Client: What surface of the target does this nanobody cover?

Consultant: It covers a strand near the N-terminus of an LpdD-like chaperone-like domain-containing protein, along with the neighbouring helix. Every structure here is computed, and the effect of each replacement is inferred from those models rather than measured.

Client: These are the sequences, each numbered sequentially rather than by an antibody scheme.

Target: MGITASFGKGRYRIFAEAIQAGDGIIVYVGGGERPHIGGFSLSDPPASAVSFSIPLHKDFVVSHQVSEKVSRATGKRCLAVSGIHVENATKEEISMLVNNALACTDILIELMREAGLSSTASTSPTS

Starting binder: DVQLVESGGGLVNPGGSLRLSCAASGRTVSDLAMGWFRQAPGKEREFVVAIGWDDSIVDAVSLEGRFTISRDNAKNTVYLQINSLRPEDTAVYYCASDAKYSGRPRINEDYYDYWGQGTLVTVSS

A model of the two together, with the target as the first chain:
């Protein structure tokens, strides 16, 4: 899927992109002041997600929620990578960033459903 | 019923910028999904960018972020900012809106019920 979803403004802008990886899905969710790789989570239904965070990074692990949401919605294994950074973020700012990341994820899920009726044969062409 | 009128097209040099406008009437753009599509000569119409009622945005990765949608609720108008223009951006640009769907941005043109007449952007070579 060659689509980027974004939500939020300025230093609170989050973007997300999904890639089909065979019978699984990879999602990158980045944003804030400096997108990067802060952590990742793997959800493989019916098992719960397994998460890793990069040591000494002050990021929150939104990738856990993203991977679970995508995996539950699609029934597929999902690797979510997150890289959201806002310097000295308050609890309120972190909550906003997480909500924006989940909003992007919901958009991607809806777009994957839009395309998914055509994907029992693993096709990727747009109409 | 929603009526959409695009404006702002024209001839521009490569590397330049252009802002297209889509004035809406009949309904408030803040309640709708609004999208931009384009059709180059001899090609199928393709998705460019869309904005939802909640300001969520979906755009095409292949356009490398050069196309930015925005909304001015006071003027009931949606804009398309096109930067770093290239000759392959030459196309008729269409504004579209949904009427029956959740107001969420969509990439498939079949989700959009109302369309403007289009405005031509020509990028000289």
């Amino acid at each position: 899927m060659g689509i980027t979803a974004s939500f939020g403004k300025g230093r609170y802008r989050i973007f997300a992109e999904a890639i089909q990886a065979g019978d699984g899905i990879i999602v990158y969710v980045g944003g804030g002041e400096r997108p990067h790789i802060g952590g990742f989570s793997l959800s493989d239904p019916p098992a719960s997600a397994v998460s890793f965070s990069i040591p000494l990074h002050k990021d929150f692990v939104v990738s856990h929620q993203v991977s679970e949401k995508v995996s539950r919605a699609t029934g597929k294994r999902c690797l979510a990578v997150s890289g959201i950074h806002v310097e000295n973020a308050t609890k309120e700012e972190i909550s906003m960033l997480v909500n924006n990341a989940l909003a992007c994820t919901d958009i991607l899920i809806e777009l994957m459903r839009e395309a998914g009726l055509s994907s029992t044969a693993s096709t990727s062409p747009t109409s | 019923d929603v009526q959409l009128v695009e404006s702002g097209g024209g001839l521009v040099n490569p590397g330049g910028s252009l802002r297209l406008s889509c004035a809406a009437s009949g309904r408030t753009v803040s309640d709708l999904a609004m999208g931009w599509f384009r059709q180059a000569p001899g090609k199928e119409r393709e998705f460019v960018v869309a904005i939802g009622w909640d300001d969520s945005i979906v755009d095409a990765v292949s356009l490398e972020g050069r196309f930015t949608i925005s909304r001015d609720n006071a003027k009931n108008t949606v804009y398309l900012q096109i930067n770093s223009l290239r000759p392959e951006d030459t196309a008729v640009y269409y504004c579209a809106s949904d009427a029956k769907y959740s107001g969420r941005p969509r990439i498939n043109e079949d989700y959009y019920d109302y369309w403007g007449q289009g405005t031509l952007v020509t990028v000289s070579s």

For the first round, can the binder's Val58Asn variant out-bind the starting design?

Consultant: No, it is predicted to fall far short. Val58, in CDR2, rests against the target's Ala5 and Leu111, and with Asn the model finds no reliable placement. A polar amide probably suits that greasy patch poorly.

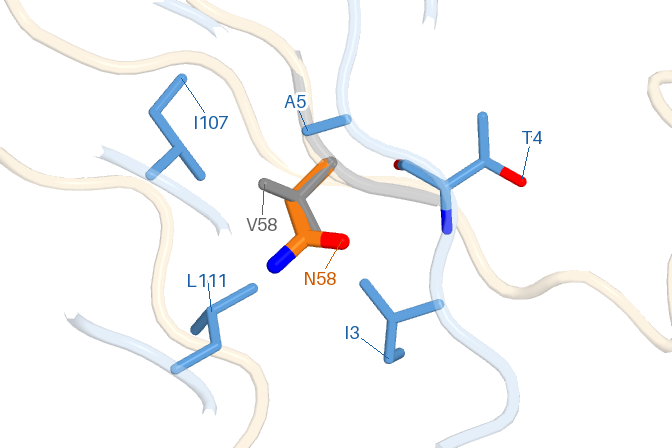
Val58Asn is overlaid on the earlier pose near target Ala5 and Leu111, with the old side chain gray, the new one orange and target residues blue. Only one of the repeated predictions is pictured each time, with dashes for its possible hydrogen bonds; some don't hold up in repeat predictions, and the text doesn't count them.

Client: Suppose Val58Ile+Tyr111Trp were introduced. What would happen to binding?

Consultant: It would probably weaken greatly. Both replacements add bulk, one by the target's Leu111, the other where CDR3's Tyr111 meets the target's Glu114. The complex becomes uncertain, and either could be responsible.

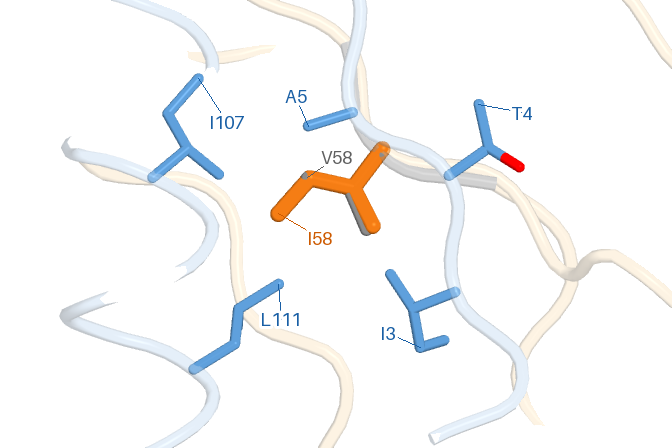
Val58Ile is overlaid on the earlier pose near target Ala5 and Leu111.

Client: So if I introduce Asp59Asn+Ile107Phe, does binding go down?

Consultant: No, predicted binding goes up, making this the running best. In CDR2, Asn59 keeps Asp59's backbone hydrogen bond with the target's Thr4. In CDR3, Phe107 retains Ile107's contacts with the target's Ile3 and Leu111, also reaches Glu114 and Ala115, and hydrogen-bonds to Glu114 through its backbone. The binder's Val58 loses touch with Ala5. The ring plausibly covers more nonpolar surface, though neither replacement is tested alone.

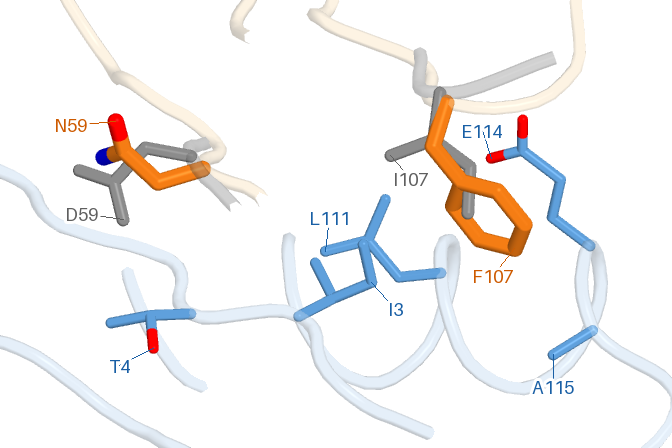
Asp59Asn+Ile107Phe is shown with target Ile3, Thr4, Leu111, Glu114 and Ala115.

Client: What does Val58Asn do to binding in this new background?

Consultant: It sharply weakens predicted binding. Val58 now lies against the target's Ile3 and Leu111, still hydrophobic company, and Asn again leaves the binder without a dependable position.

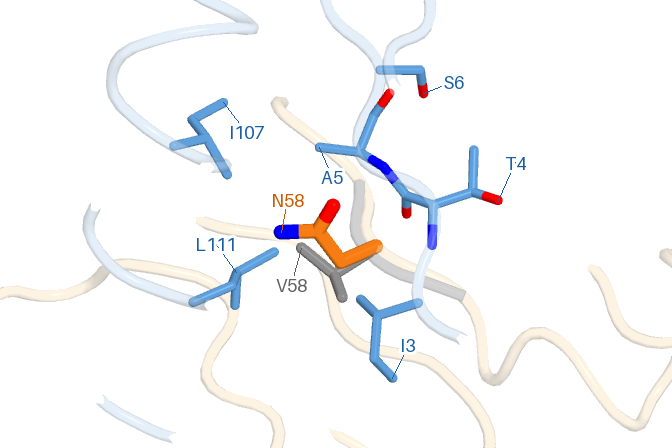
Val58Asn is overlaid on the earlier pose near target Ile3 and Leu111.

Client: Can Ile57Tyr+Val58Ser out-bind the running best?

Consultant: No, it is computed to fall well short, with no trustworthy arrangement. The binder's Ile57 pairs backbone to backbone with the target's Ser6. Serine puts a hydroxyl by the target's Ile3 and Leu111, which may be costly, but the bulky tyrosine could also matter.

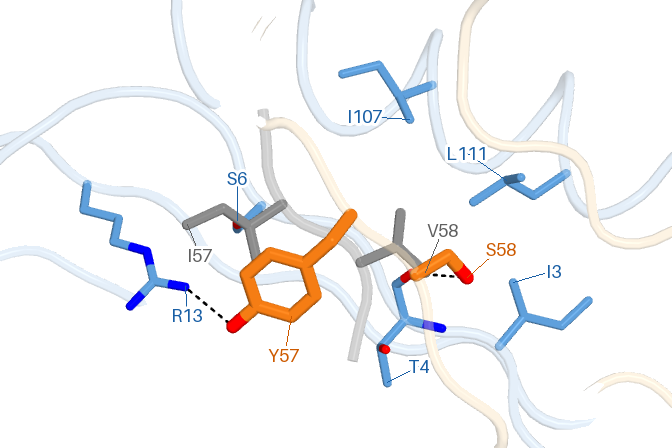
Ile57Tyr+Val58Ser is shown with target Ile3, Ser6 and Leu111.

Client: Suppose Ile57Glu+Tyr111Arg went in. What would happen?

Consultant: Binding would likely improve, and this becomes the running best. Glu57 preserves the backbone bond to the target's Ser6, and Arg111 lies against the target's Glu114 as tyrosine does. The binder's Asn108 gains a hydrogen bond to Glu114's backbone. A positive charge may suit this acidic stretch of helix, but Arg111 shows no salt bridge, and the credit belongs to the pair.

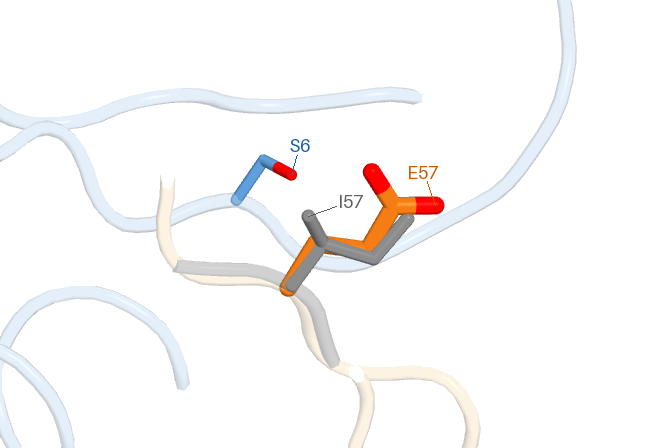
Ile57Glu is shown with target Ser6.

Client: If I introduce Arg104His, does binding go down?

Consultant: Yes, it drops steeply in the prediction. CDR3's Arg104 only grazes the target's Asp106 and Glu110, yet with histidine no convincing complex emerges. Such light contact explains little, although a shorter, mostly neutral side chain may forfeit attraction to those acids.

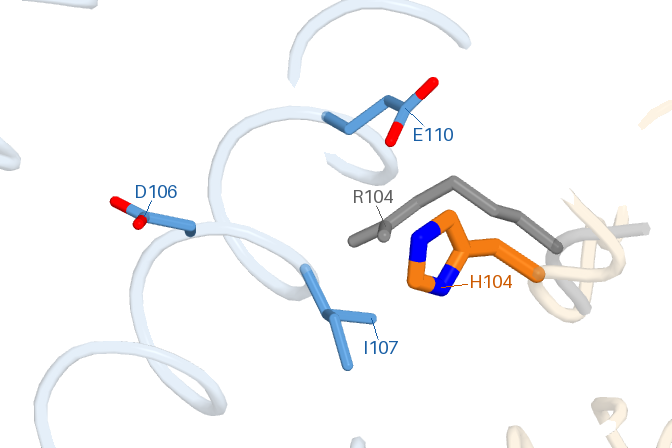
Arg104His is shown with target Asp106, Ile107 and Glu110.

Client: What does Asn108Pro do?

Consultant: It greatly weakens modelled binding and leaves the docking unresolved. The binder's Asn108 sits against the target's Glu114, hydrogen-bonding through both backbone and side chain. Proline has neither a backbone NH nor a side-chain amide, so it probably cannot keep those bonds, and it may distort CDR3.

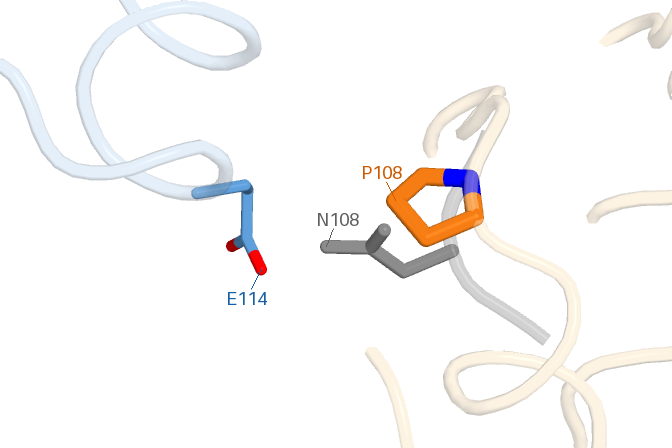
Asn108Pro is shown with target Glu114.

Client: Can Val58Trp out-bind the running best?

Consultant: No, it is expected to fall far short, and its placement is unreliable. Tryptophan is hydrophobic, but its double ring probably overfills the space valine occupies against the target's Ile3 and Leu111.

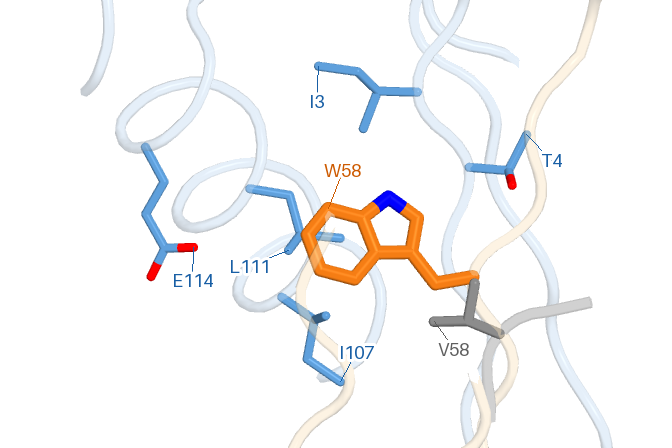
Val58Trp is shown with target Ile3, Ile107 and Leu111.

Client: Suppose I try Ser56Asn+Phe107Val. What then?

Consultant: Binding would probably weaken severely, as the model cannot settle on a complex. CDR2's Ser56 nestles against the target's Phe7 and Ile107, where asparagine may crowd. Valine likely cannot span the target's Ile3 to Ala115 as the binder's Phe107 does. The two effects cannot be separated.

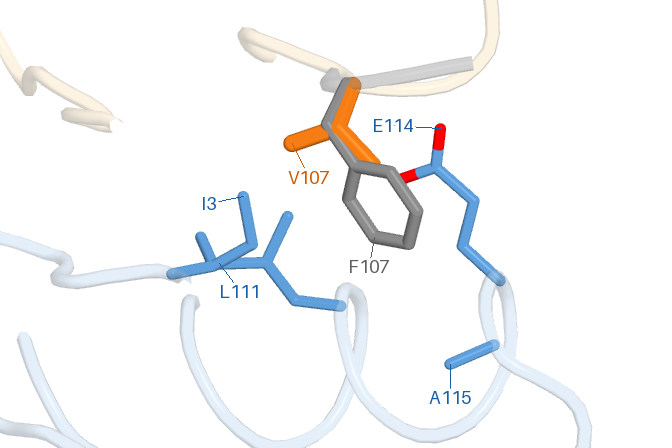
Phe107Val is overlaid on the earlier pose near target Ile3, Leu111, Glu114 and Ala115.

Client: So with Arg106Ala+Asn108Val, does binding go down?

Consultant: Yes, predicted binding drops heavily, and the binder's position becomes doubtful. CDR3's Arg106 forms a salt bridge with the target's Glu110 and touches Glu114, which Asn108 hydrogen-bonds. Alanine and valine supply neither charge nor side-chain hydrogen bonds, so either or both may hurt.

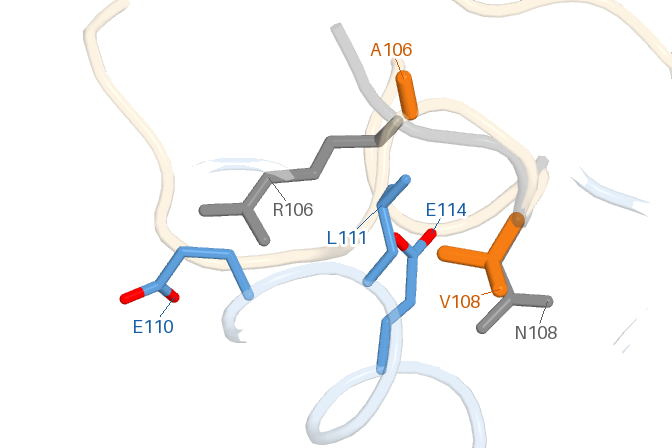
Arg106Ala+Asn108Val is overlaid on the earlier pose near target Glu110, Leu111 and Glu114.

Client: What does Asp54Tyr+Pro105Ile do to binding?

Consultant: It weakens computed binding greatly, leaving no credible fit. CDR2's Asp54 leans on the target's Phe7, while CDR3's Pro105 just brushes the target's Leu111. Those contacts identify no culprit, though losing proline could loosen the loop.

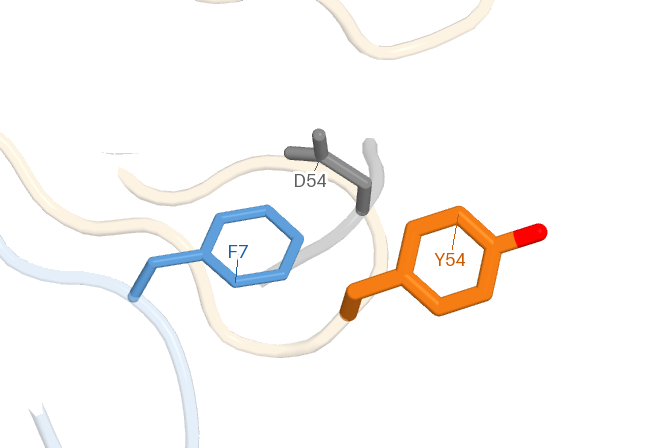
Asp54Tyr is shown with target Phe7.

Client: Can Val58Ala out-bind the running best?

Consultant: Yes, it is predicted to, and it becomes the running best. Alanine gives up valine's contact with the target's Ile3 but keeps Leu111. Given the other variants here, I infer a tight, nonpolar site, where a lone methyl may let the neighbouring backbones sit together more comfortably.

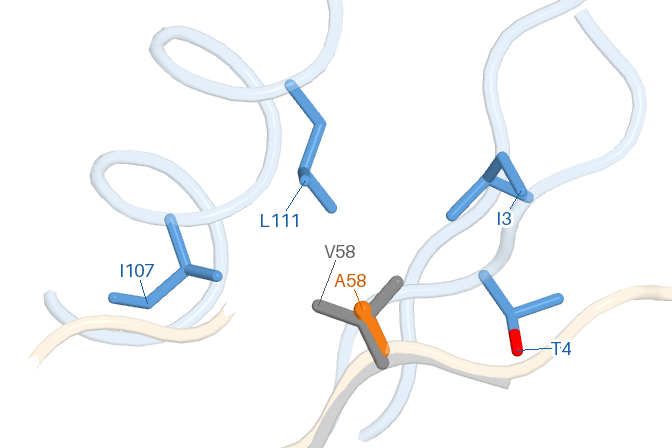
Val58Ala is shown with target Ile3, Thr4, Ile107 and Leu111.

Client: Suppose Asp54Ser were introduced. What would happen?

Consultant: Binding would probably weaken a great deal. Serine still touches the target's Phe7, and the binder's Arg106 gains a salt bridge with Glu114. However, the binder's Phe47 and Ser56 lose the target's Ile3 and Ile107 respectively, and Asn108 loses its bond to Glu114's backbone. These scattered changes suggest that aspartate helps position the binder.

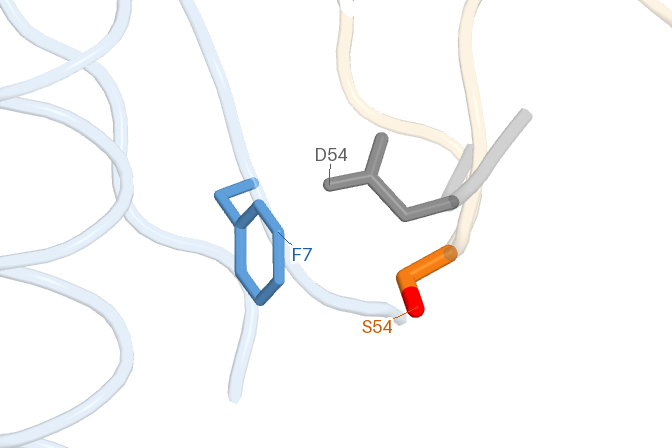
Asp54Ser is shown with target Phe7.

Client: If I introduce Asp54Tyr+Ser56Trp, does binding go down?

Consultant: Yes, it drops sharply in the model. Both rings touch the target's Phe7, and Trp56 keeps serine's contact with the target's Ile107. But the binder's Arg111 leaves Glu114, and Asn108 loses its bond to that residue's backbone. Added bulk or the missing aspartate may shift CDR3's seating.

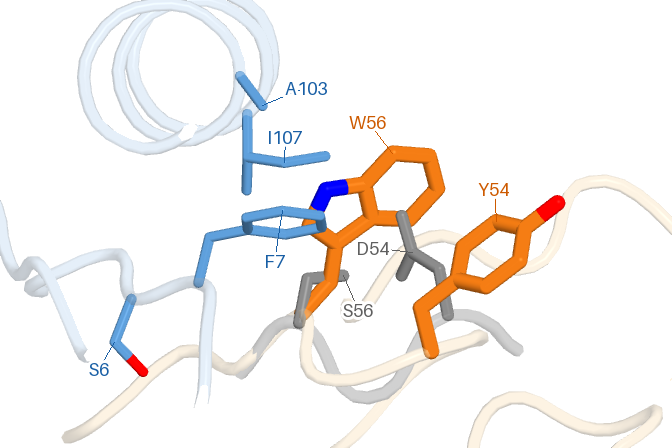
Asp54Tyr+Ser56Trp is shown with target Ser6, Phe7, Ala103 and Ile107.

Client: Which design comes out best overall?

Consultant: The one carrying Ile57Glu+Val58Ala+Asp59Asn+Ile107Phe+Tyr111Arg. Its predicted binding is far better than the starting design's, and its interface is modelled with confidence.

Final binder: DVQLVESGGGLVNPGGSLRLSCAASGRTVSDLAMGWFRQAPGKEREFVVAIGWDDSEANAVSLEGRFTISRDNAKNTVYLQINSLRPEDTAVYYCASDAKYSGRPRFNEDRYDYWGQGTLVTVSS

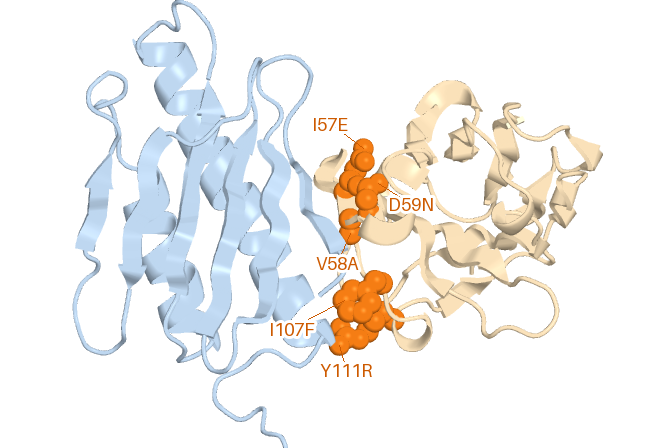
The whole final complex shows the target in pale blue, the binder in pale orange and side chains that differ from the start as orange spheres.

Client: What does this target want from a binder?

Consultant: The predictions favor backbone pairing from binder positions 57, 59 and 61 to the target's Ser6, Thr4 and Gly2, with a small, nonpolar residue at 58. Asp54 and Ser56 sit against the target's Phe7, and Asp55 forms a salt bridge with its Lys9. Framework Phe47 covers the target's Ile3, while the binder's Phe107, introduced alongside Asn59, spans Ile3 and the helix.

The acidic helix appears to suit arginines at binder positions 104, 106 and 111, with Arg104 salt-bridging Glu110 in the final model and Asn108 hydrogen-bonding Glu114. The predictions argue against polar or bulky residues at 58, histidine at 104, proline at 108 and replacing Asp54. Enlarging 56 or shrinking 106 or 107 also looks risky, though the evidence there comes only from paired replacements.